# A nanobody against a Rhodocyclales flavin reductase-like protein

The target was a flavin reductase-like domain-containing protein from Rhodocyclales.

Target sequence: MTRTTRSPETDNPEPFPFEQAGSTGDAQRDLRVALGRFPTGVAVITALDADGLAIGLTVSSFNSVSLDPPLVVWSLQLSSRHLTTFETTQGYAINILSQAQAEVSNLFASSLDNAFDAVAWAPGLGGVPLLAGCCAWFEVDNFQQLDGGDHRLYLGKVRRFAADPSPAPLVFHDGDYAALR

Starting nanobody, numbered sequentially along the chain: AVQLQASGGGFVQPGGSLRLSCAASGFTVSKALMGWFRQAPGKEREFVSYIIGSGAFTYYEDSVKGRFTISRDNSKNTVYLQMNSLRAEDTATYYCAAEILEDPGDDDKELDYWGQGTQVTVSS

In silico complex, binder last:
């Protein structure tokens, strides 16, 4: 079985529509559209800044990495106003949003400085906020940071976690919120 | 093109009421942070009120809390500011503004779009 000119790969002349990729002339937007085909959960990362004030930001980049040690990953834009907080913080929390929390996602995706006045929360480890109504919570140490182009990857080592199986999760797909089922 | 058109300003006596409107085109107000700001002559533009998403979250500057109410009508793609118990110090040009919320994790956006102002004058 050869993989060259007359191998089984020629059974289908074209496995996907290459001609449509980049056809809009905006390669970054085309890439974002393609990335959006992958459905994700939605999380709010919460921390305390250098002054001890609560901050939070919405991400769709949360994923698991390892069970032993227990590691998770997410990424932050290098242009983020929160970059300096995450350069120095020892720990933070990851709040996995439920389907009912689409507006909480919007709130923490916005430029508002007073988001924590609008949501119910309680202090977790080190005073780091934990948002009410989530599907799961991860309280993590700031374990490692890695370069990721225009983002920085954050590996968190999980110190404490909880899950609530009753609410359905919030999903993000094709640039919009979606629901399971 | 994104456009915001503010209207409903006017002259009113102290204690009176006005309702401002901000009609949006080029985006859906339910997918945006919508805000009202005001600027009196010789002063910095100041925050008045925000409404975000479905309207579950609203915010007010302390001096207007309890007197002003922000709301929206999705069928008209319009945001309102109901101003009650108006005082002379509420005299200003009022502007509506929007931050479109497209992607999770993009927290660097300022309010991106501004309407033309509408004048509110409160005088005895």
């Amino acid at each position: 079985m050869t993989r060259t000119t007359r191998s089984p790969e020629t059974d289908n002349p074209e496995p996907f529509p290459f001609e449509q990729a980049g056809s809009t002339g905006d390669a970054q937007r085309d890439l974002r559209v393609a990335l959006g085909r992958f459905p994700t959960g939605v999380a709010v990362i919460t921390a305390l800044d250098a002054d001890g004030l609560a901050i939070g930001l919405t991400v769709s980049s949360f994923n698991s990495v390892s069970l032993d040690p227990p590691l998770v990953v997410w990424s932050l834009q290098l242009s983020s106003r929160h970059l300096t907080t995450f350069e120095t913080t020892q720990g933070y929390a990851i709040n996995i949003l439920s389907q009912a929390q689409a507006e909480v996602s919007n709130l923490f995706a916005s430029s508002l400085d007073n988001a924590f006045d609008a949501v119910a929360w309680a202090p977790g480890l080190g005073g780091v906020p934990l948002l009410a109504g989530c599907c799961a919570w991860f309280e993590v140490d700031n374990f490692q940071q890695l370069d990721g182009g225009d983002h920085r990857l954050y590996l968190g080592k999980v110190r404490r976690f909880a899950a609530d199986p009753s609410p359905a999760p919030l999903v993000f797909h094709d640039g919009d919120y979606a629901a399971l089922r | 093109a994104v456009q915001l058109q503010a209207s409903g300003g006017g002259f009113v006596q102290p204690g009176g009421s006005l309702r401002l409107s901000c009609a949006a085109s080029g985006f859906t107000v339910s997918k945006a942070l919508m805000g009202w700001f005001r600027q009196a002559p010789g002063k910095e533009r100041e925050f008045v009120s925000y409404i975000i998403g479905s309207g579950a979250f609203t915010y007010y500057e302390d001096s207007v809390k309890g007197r002003f109410t922000i709301s929206r009508d999705n069928s008209k793609n319009t945001v309102y500011l109901q101003m009650n118990s108006l005082r002379a110090e509420d005299t200003a040009t009022y502007y509506c503004a929007a931050e479109i919320l497209e992607d999770p994790g993009d927290d660097d956006k300022e309010l991106d779009y501004w309407g033309q102002g509408t004048q509110v004058t409160v005088s005895s």

All structures and effects on binding described here were computational predictions, not measurements.

## The CDR3 and CDR2 loops

The first variant changed E to D at position 102 and D to E at position 107, both in the binder's CDR3. The starting design had no reliable pose, so neither residue had known contacts. Predicted binding with these mutations held. Both kept their negative charge, the pose remained uncertain, and the starting design stayed as the template, the best design so far on which each variant was built.

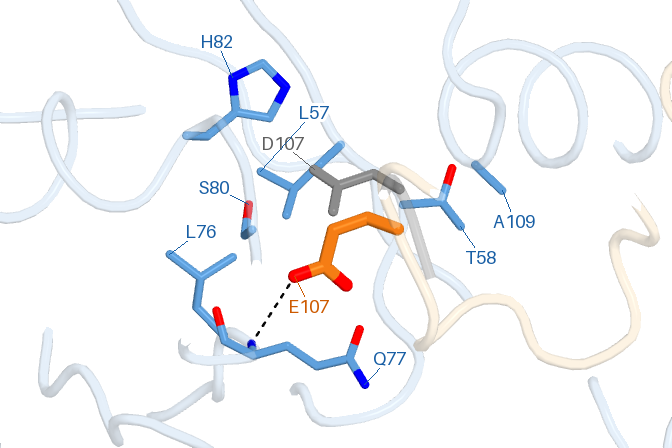
D to E at binder position 107 near target Q77 and S80, with the old side chain gray, the new one orange and target residues blue. Each close-up shows one of several predicted models, with close polar atoms joined by dashes; the text counts only contacts that most of the models share.

The next variant changed S to R at position 54 in CDR2 and L to T at position 101 in CDR3, again without known contacts. Applied to this binder, the pair was predicted to be detrimental. No dependable pose emerged to show whether the added charge or the smaller, more polar threonine was responsible.

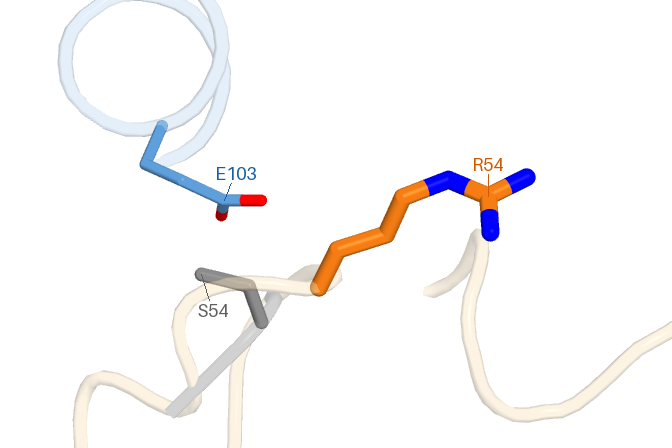
S to R at binder position 54, beside target E103.

Still on the unplaced starting design, a variant changed I to L at position 52 in CDR2 and D to N at position 108 in CDR3. Following these mutations, the binder was expected to bind more tightly, and it became the template. It now had a defined pose, with binder L52 resting against target N106 and L107 and binder N108 grazing target Q77. Leucine branches farther from the backbone than isoleucine and may have fitted this helix better, although neither mutation was tested alone.

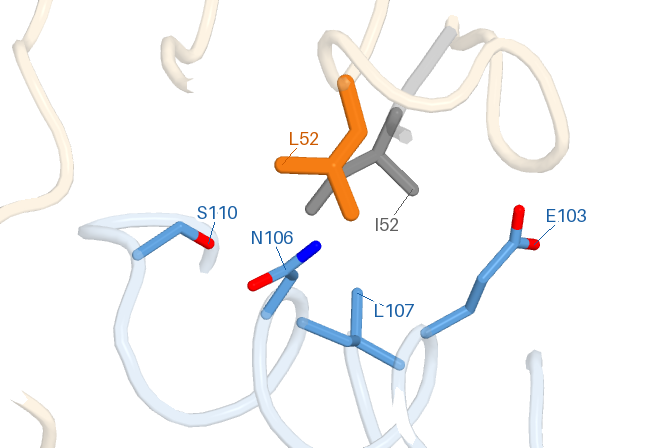
I to L at binder position 52, with target E103, N106 and L107.

## Around the target's E103 helix and S111 loop

Two CDR3 mutations followed, E to D at position 99 and D to Q at position 103. Binder E99 had lain against target S110 and S111, hydrogen bonding to both the side chain and backbone of S111, while binder D103 had touched target F172. Modelled binding worsened, and the variant was set aside. Its pose was uncertain. Aspartate may have been too short to reach target S111, though removing the charge at binder position 103 could also have mattered.

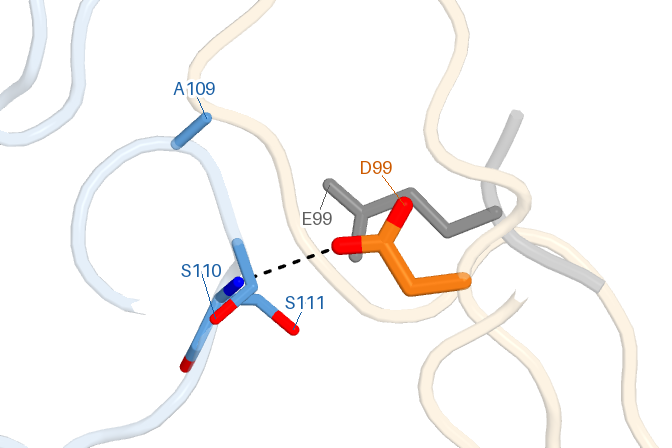
E to D at binder position 99, with target A109, S110 and S111.

Another variant changed V to L at position 29 in CDR1 and K to R at position 109 in CDR3. Neither original residue had touched the target consistently. The pair was predicted to be neutral and was not kept. Binder L29 still lacked a steady partner, while binder R109 brushed target S111. The salt bridge from binder K31 to target D176 disappeared, suggesting that it was not essential.

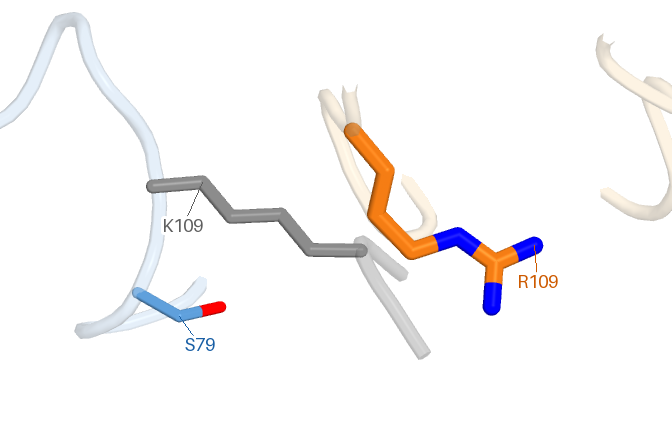
K to R at binder position 109, shown with target S79.

Next came F to R at position 57 in CDR2 and G to N at position 105 in CDR3. Binder F57 had packed against target E103, L107 and A118, and binder G105 had shared a backbone hydrogen bond with target T58. After these mutations, the binder was expected to bind less tightly. It could not be placed reliably. Charged arginine plausibly suited the partly nonpolar patch less well than a ring did, but asparagine might also have disturbed CDR3.

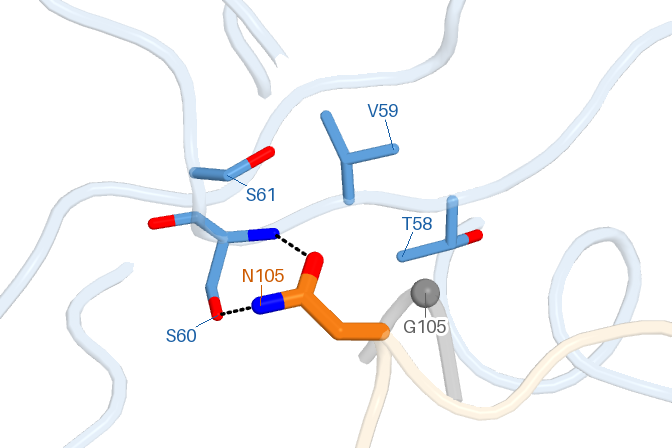
G to N at binder position 105, with target T58, V59 and S60.

A further variant changed F to Y at position 57 and L to F at position 111. The former residue had sat on target E103, L107 and A118, while the latter, in CDR3, had no lasting contact. Computed binding held, and the template stayed. Binder Y57 kept those partners and added target V104, binder F111 found no steady partner, and binder D107 gained a hydrogen bond to target S80. The patch apparently accepted either ring, although the added contacts brought no clear benefit.

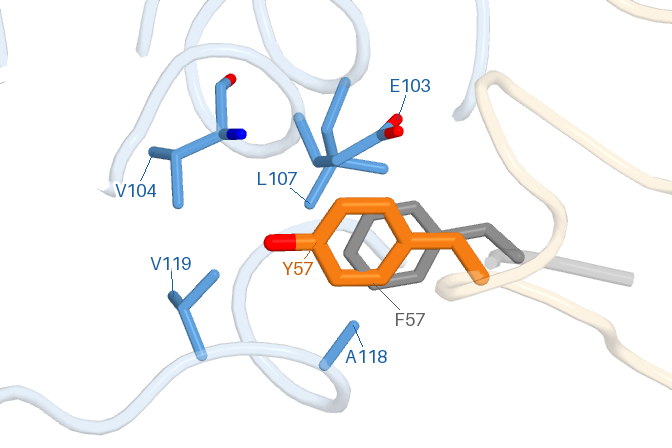
F to Y at binder position 57, with target E103, V104, L107 and A118.

The mutation S to I at position 54 was then paired with K to R at position 109. Binder S54 had touched and hydrogen bonded to target E103, whereas binder K109 had no regular partner. The combination was predicted to be neutral and was not carried forward. Binder I54 lay against target E103 and bonded to it through the backbone, so the serine hydroxyl seemed dispensable. As in earlier variants, binder R109 skimmed target S111 and binder D107 bonded to target S80.

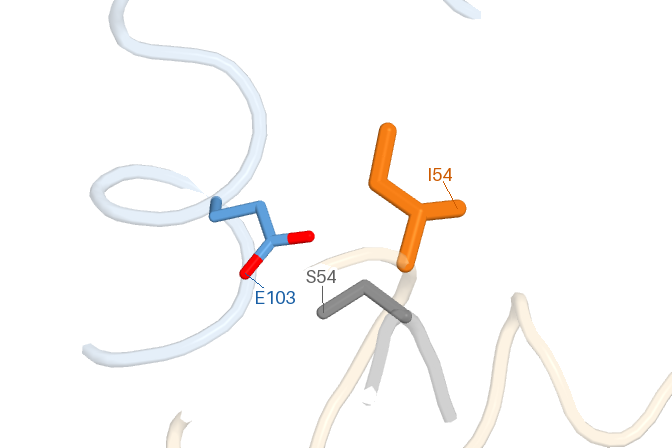
S to I at binder position 54, beside target E103.

The following variant changed F to D at position 57 and E to H at position 99, replacing the ring on target E103, L107 and A118 and the acid bonded to target S111. The resulting binder was expected to bind far less tightly. No reliable pose remained. Aspartate would have put a negative charge near target E103 while giving up nonpolar packing, and histidine may not have reproduced glutamate's hydrogen bonds. Their separate costs were unknown.

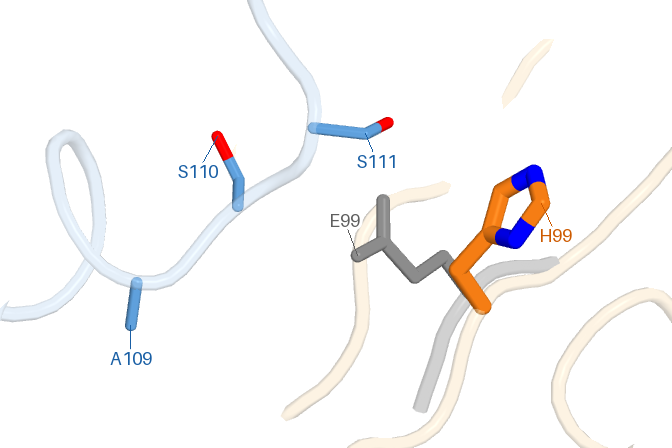
E to H at binder position 99, overlaid on the template's pose near target S110 and S111.

## The edge at target Q77

In CDR3, a variant changed D to Q at position 106 and N to D at position 108. Binder D106 had rested on target Q77, which binder N108 only grazed. Predicted binding held, leaving the template unchanged. Binder Q106 lightly touched target Q77 and H151, and binder D108 made no steady contact. Since restoring the original aspartate appeared to cost little, binder L52 became the likelier source of the earlier gain.

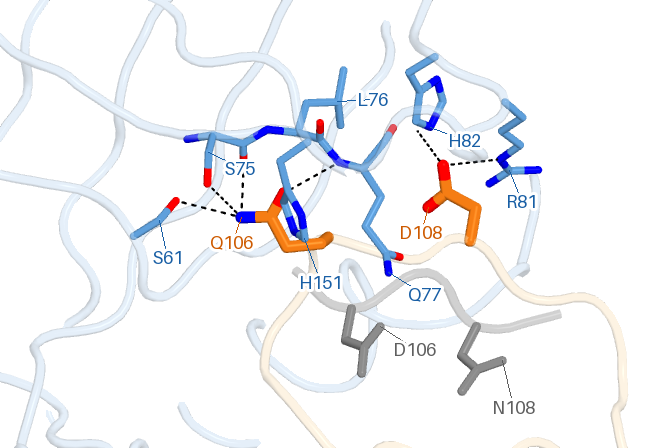
D to Q at binder position 106 and N to D at position 108, with target Q77, R81 and H151.

The same N to D at position 108 was next combined with D to I at position 107. Binder D107 had hydrogen bonded through its backbone to target Q77, beside the faint contact of binder N108. This pair was predicted to be detrimental, and its pose was unresolved. Because D108 had just been tolerated in the binder, isoleucine was the likelier cause, perhaps fitting poorly in these polar surroundings or altering the loop's shape.

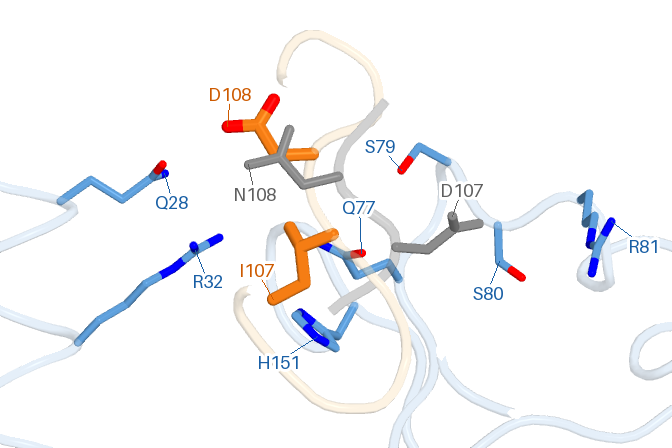
D to I at binder position 107 and N to D at position 108, overlaid on the template's pose near target Q77, S79 and S80.

## The helical face and the partners of CDR3

The next mutations were L to I at position 33 in CDR1 and F to V at position 57. Binder L33 had contacted target L112, and binder F57 had covered target E103, L107 and A118. Following these mutations, weaker binding was expected. The variant had no settled pose. Both replacements were hydrophobic, so size and shape probably mattered too, with valine perhaps too small to span the patch.

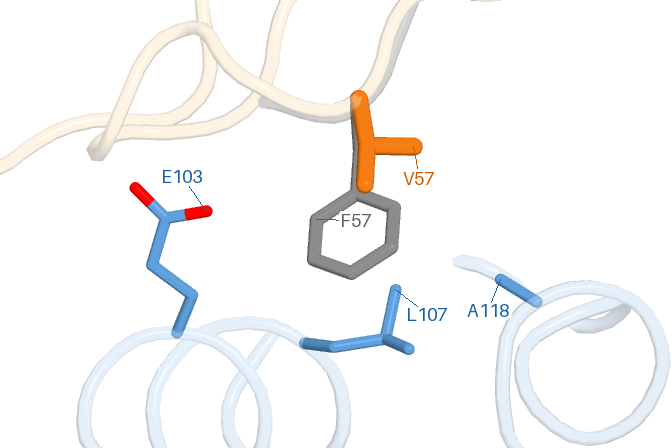
F to V at binder position 57, overlaid on the template's pose near target E103, L107 and A118.

Another variant changed S to L at position 54 and G to D at position 105. Binder S54 had hydrogen bonded to target E103, and the backbone of binder G105 to that of target T58. Predicted binding improved greatly, and this variant became the template.

Binder L54 packed against target A102 and E103, and the backbones of binder L54, G55 and A56 all hydrogen bonded to that glutamate, which binder L52 now touched as well. Binder D105 lay against target V59 and S60, bonding to the serine's side chain and backbone, a pair of donors well suited to a carboxylate. A salt bridge from binder E102 to target R32 was lost. The gain could have come from a better seated CDR2, a new CDR3 anchor, or both.

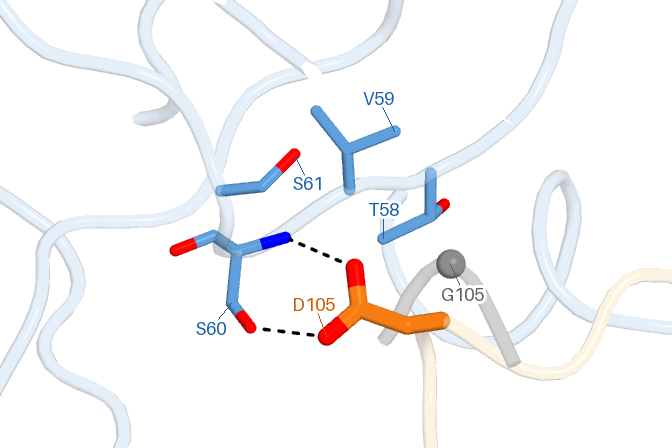
G to D at binder position 105, with target T58, V59, S60 and S61.

On this template, a variant changed G to R at position 53 and F to Y at position 57. Binder G53 had only just reached target E103, while binder F57 had covered target E103, V104, L107 and A118. The pair was predicted to be strongly detrimental, and the binder could no longer be placed with confidence. Tyrosine had been tolerated on the previous template, so suspicion fell on arginine, which may have crowded CDR2 or disfavored a backbone shape open to glycine.

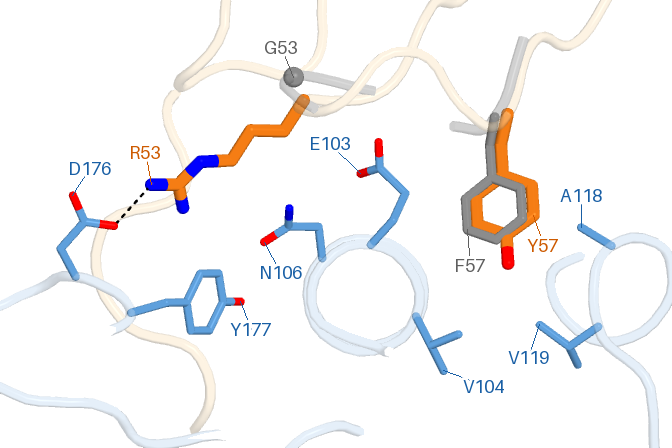
G to R at binder position 53 and F to Y at position 57, with target E103, V104, N106 and A118.

Then came A to N at position 56 and E to T at position 99. Binder A56 had touched target E103 and bonded to it through the backbone, and binder E99 had engaged target S110 and S111. Computed binding worsened sharply. There was no trustworthy pose, but threonine probably lacked glutamate's reach. Every variant replacing binder E99 had fared worse, although each carried a second mutation.

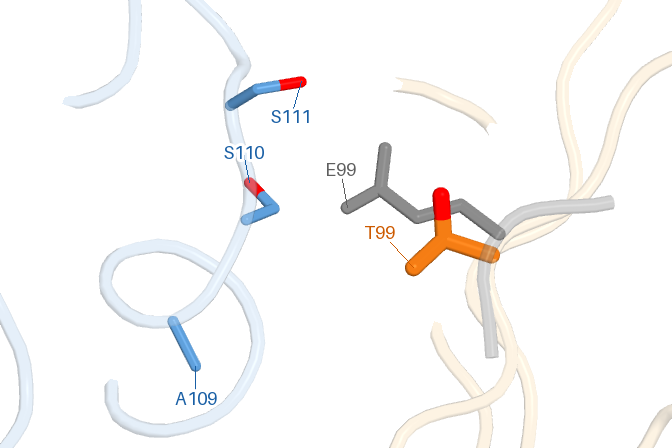
E to T at binder position 99, with target A109, S110 and S111.

A further variant changed L to K at position 52 and N to H at position 108. Binder L52 had nestled against target E103, N106 and L107, and in this template binder N108 hydrogen bonded to the side chain and backbone of target S79. Modelled binding became far worse, with no clear pose. Burying a charge against target L107 could have been costly, as could disrupting the asparagine's bonds.

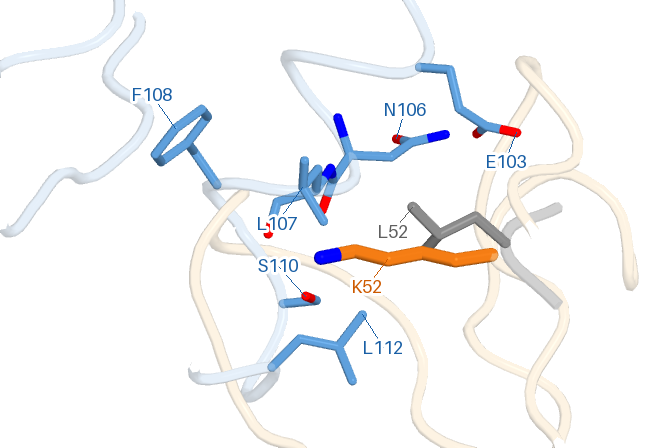
L to K at binder position 52, overlaid on the template's pose near target E103, N106 and L107.

The mutation A to V at position 56 was paired with D to E at position 107. Binder A56 had contacted target E103, while binder D107 had hydrogen bonded to target S80 and, through its backbone, to target Q77. Applied to this binder, the pair was predicted to be beneficial, and both were kept.

Binder V56 retained alanine's contacts. Binder E107 kept the backbone bond, lost the bond to target S80, and packed against target L57, Q77 and S80. Its extra methylene may have extended the packing, though valine could also have contributed. The same glutamate had brought no gain in the starting design, with a different accompanying mutation.

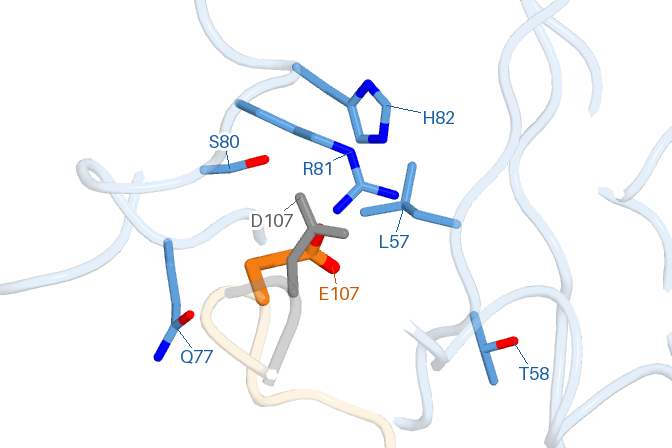
D to E at binder position 107, with target L57, Q77 and S80.

## The whole interface

That variant was the best overall, with a confidently modelled interface and far better predicted binding than the start. Its new residues were L52, L54, V56, D105, E107 and N108.

Final nanobody: AVQLQASGGGFVQPGGSLRLSCAASGFTVSKALMGWFRQAPGKEREFVSYILGLGVFTYYEDSVKGRFTISRDNSKNTVYLQMNSLRAEDTATYYCAAEILEDPDDENKELDYWGQGTQVTVSS

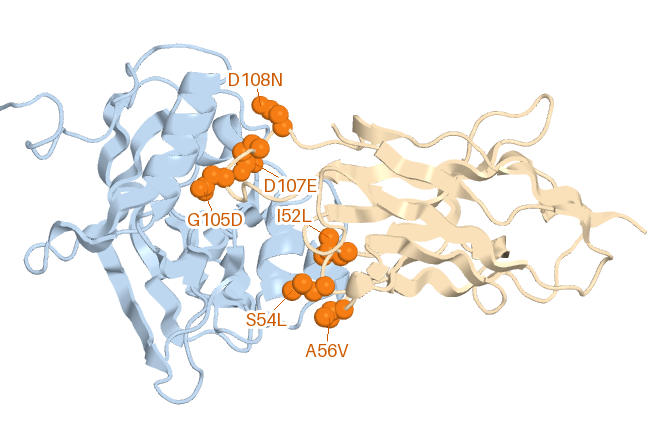
The final complex, with the target pale blue, the binder pale orange and side chains that differ from the start as orange spheres.

On the target's E103 helix, the predictions favored a largely nonpolar CDR2: leucines at binder positions 52 and 54, a small hydrophobic residue at 56 and an aromatic ring at 57, with the backbone of 54 to 56 hydrogen bonding to target E103. Binder L33 and Y50 added packing against target L112.

In CDR3, they favored polar side chains of suitable reach: glutamate at 99 for target S111, aspartate at 105 for target S60, glutamate at 107 along target L57, Q77 and S80, and asparagine at 108 for target S79. Binder L101 and P104 supplied packing, while binder K31 and D103 formed salt bridges with target D176 and R32, respectively.

The predictions disfavored variants with a charged or small residue at binder position 57, lysine at 52, arginine at 53, isoleucine at 107 or any tested replacement of E99. Because mutations always came in pairs, each of these preferences remained an inference.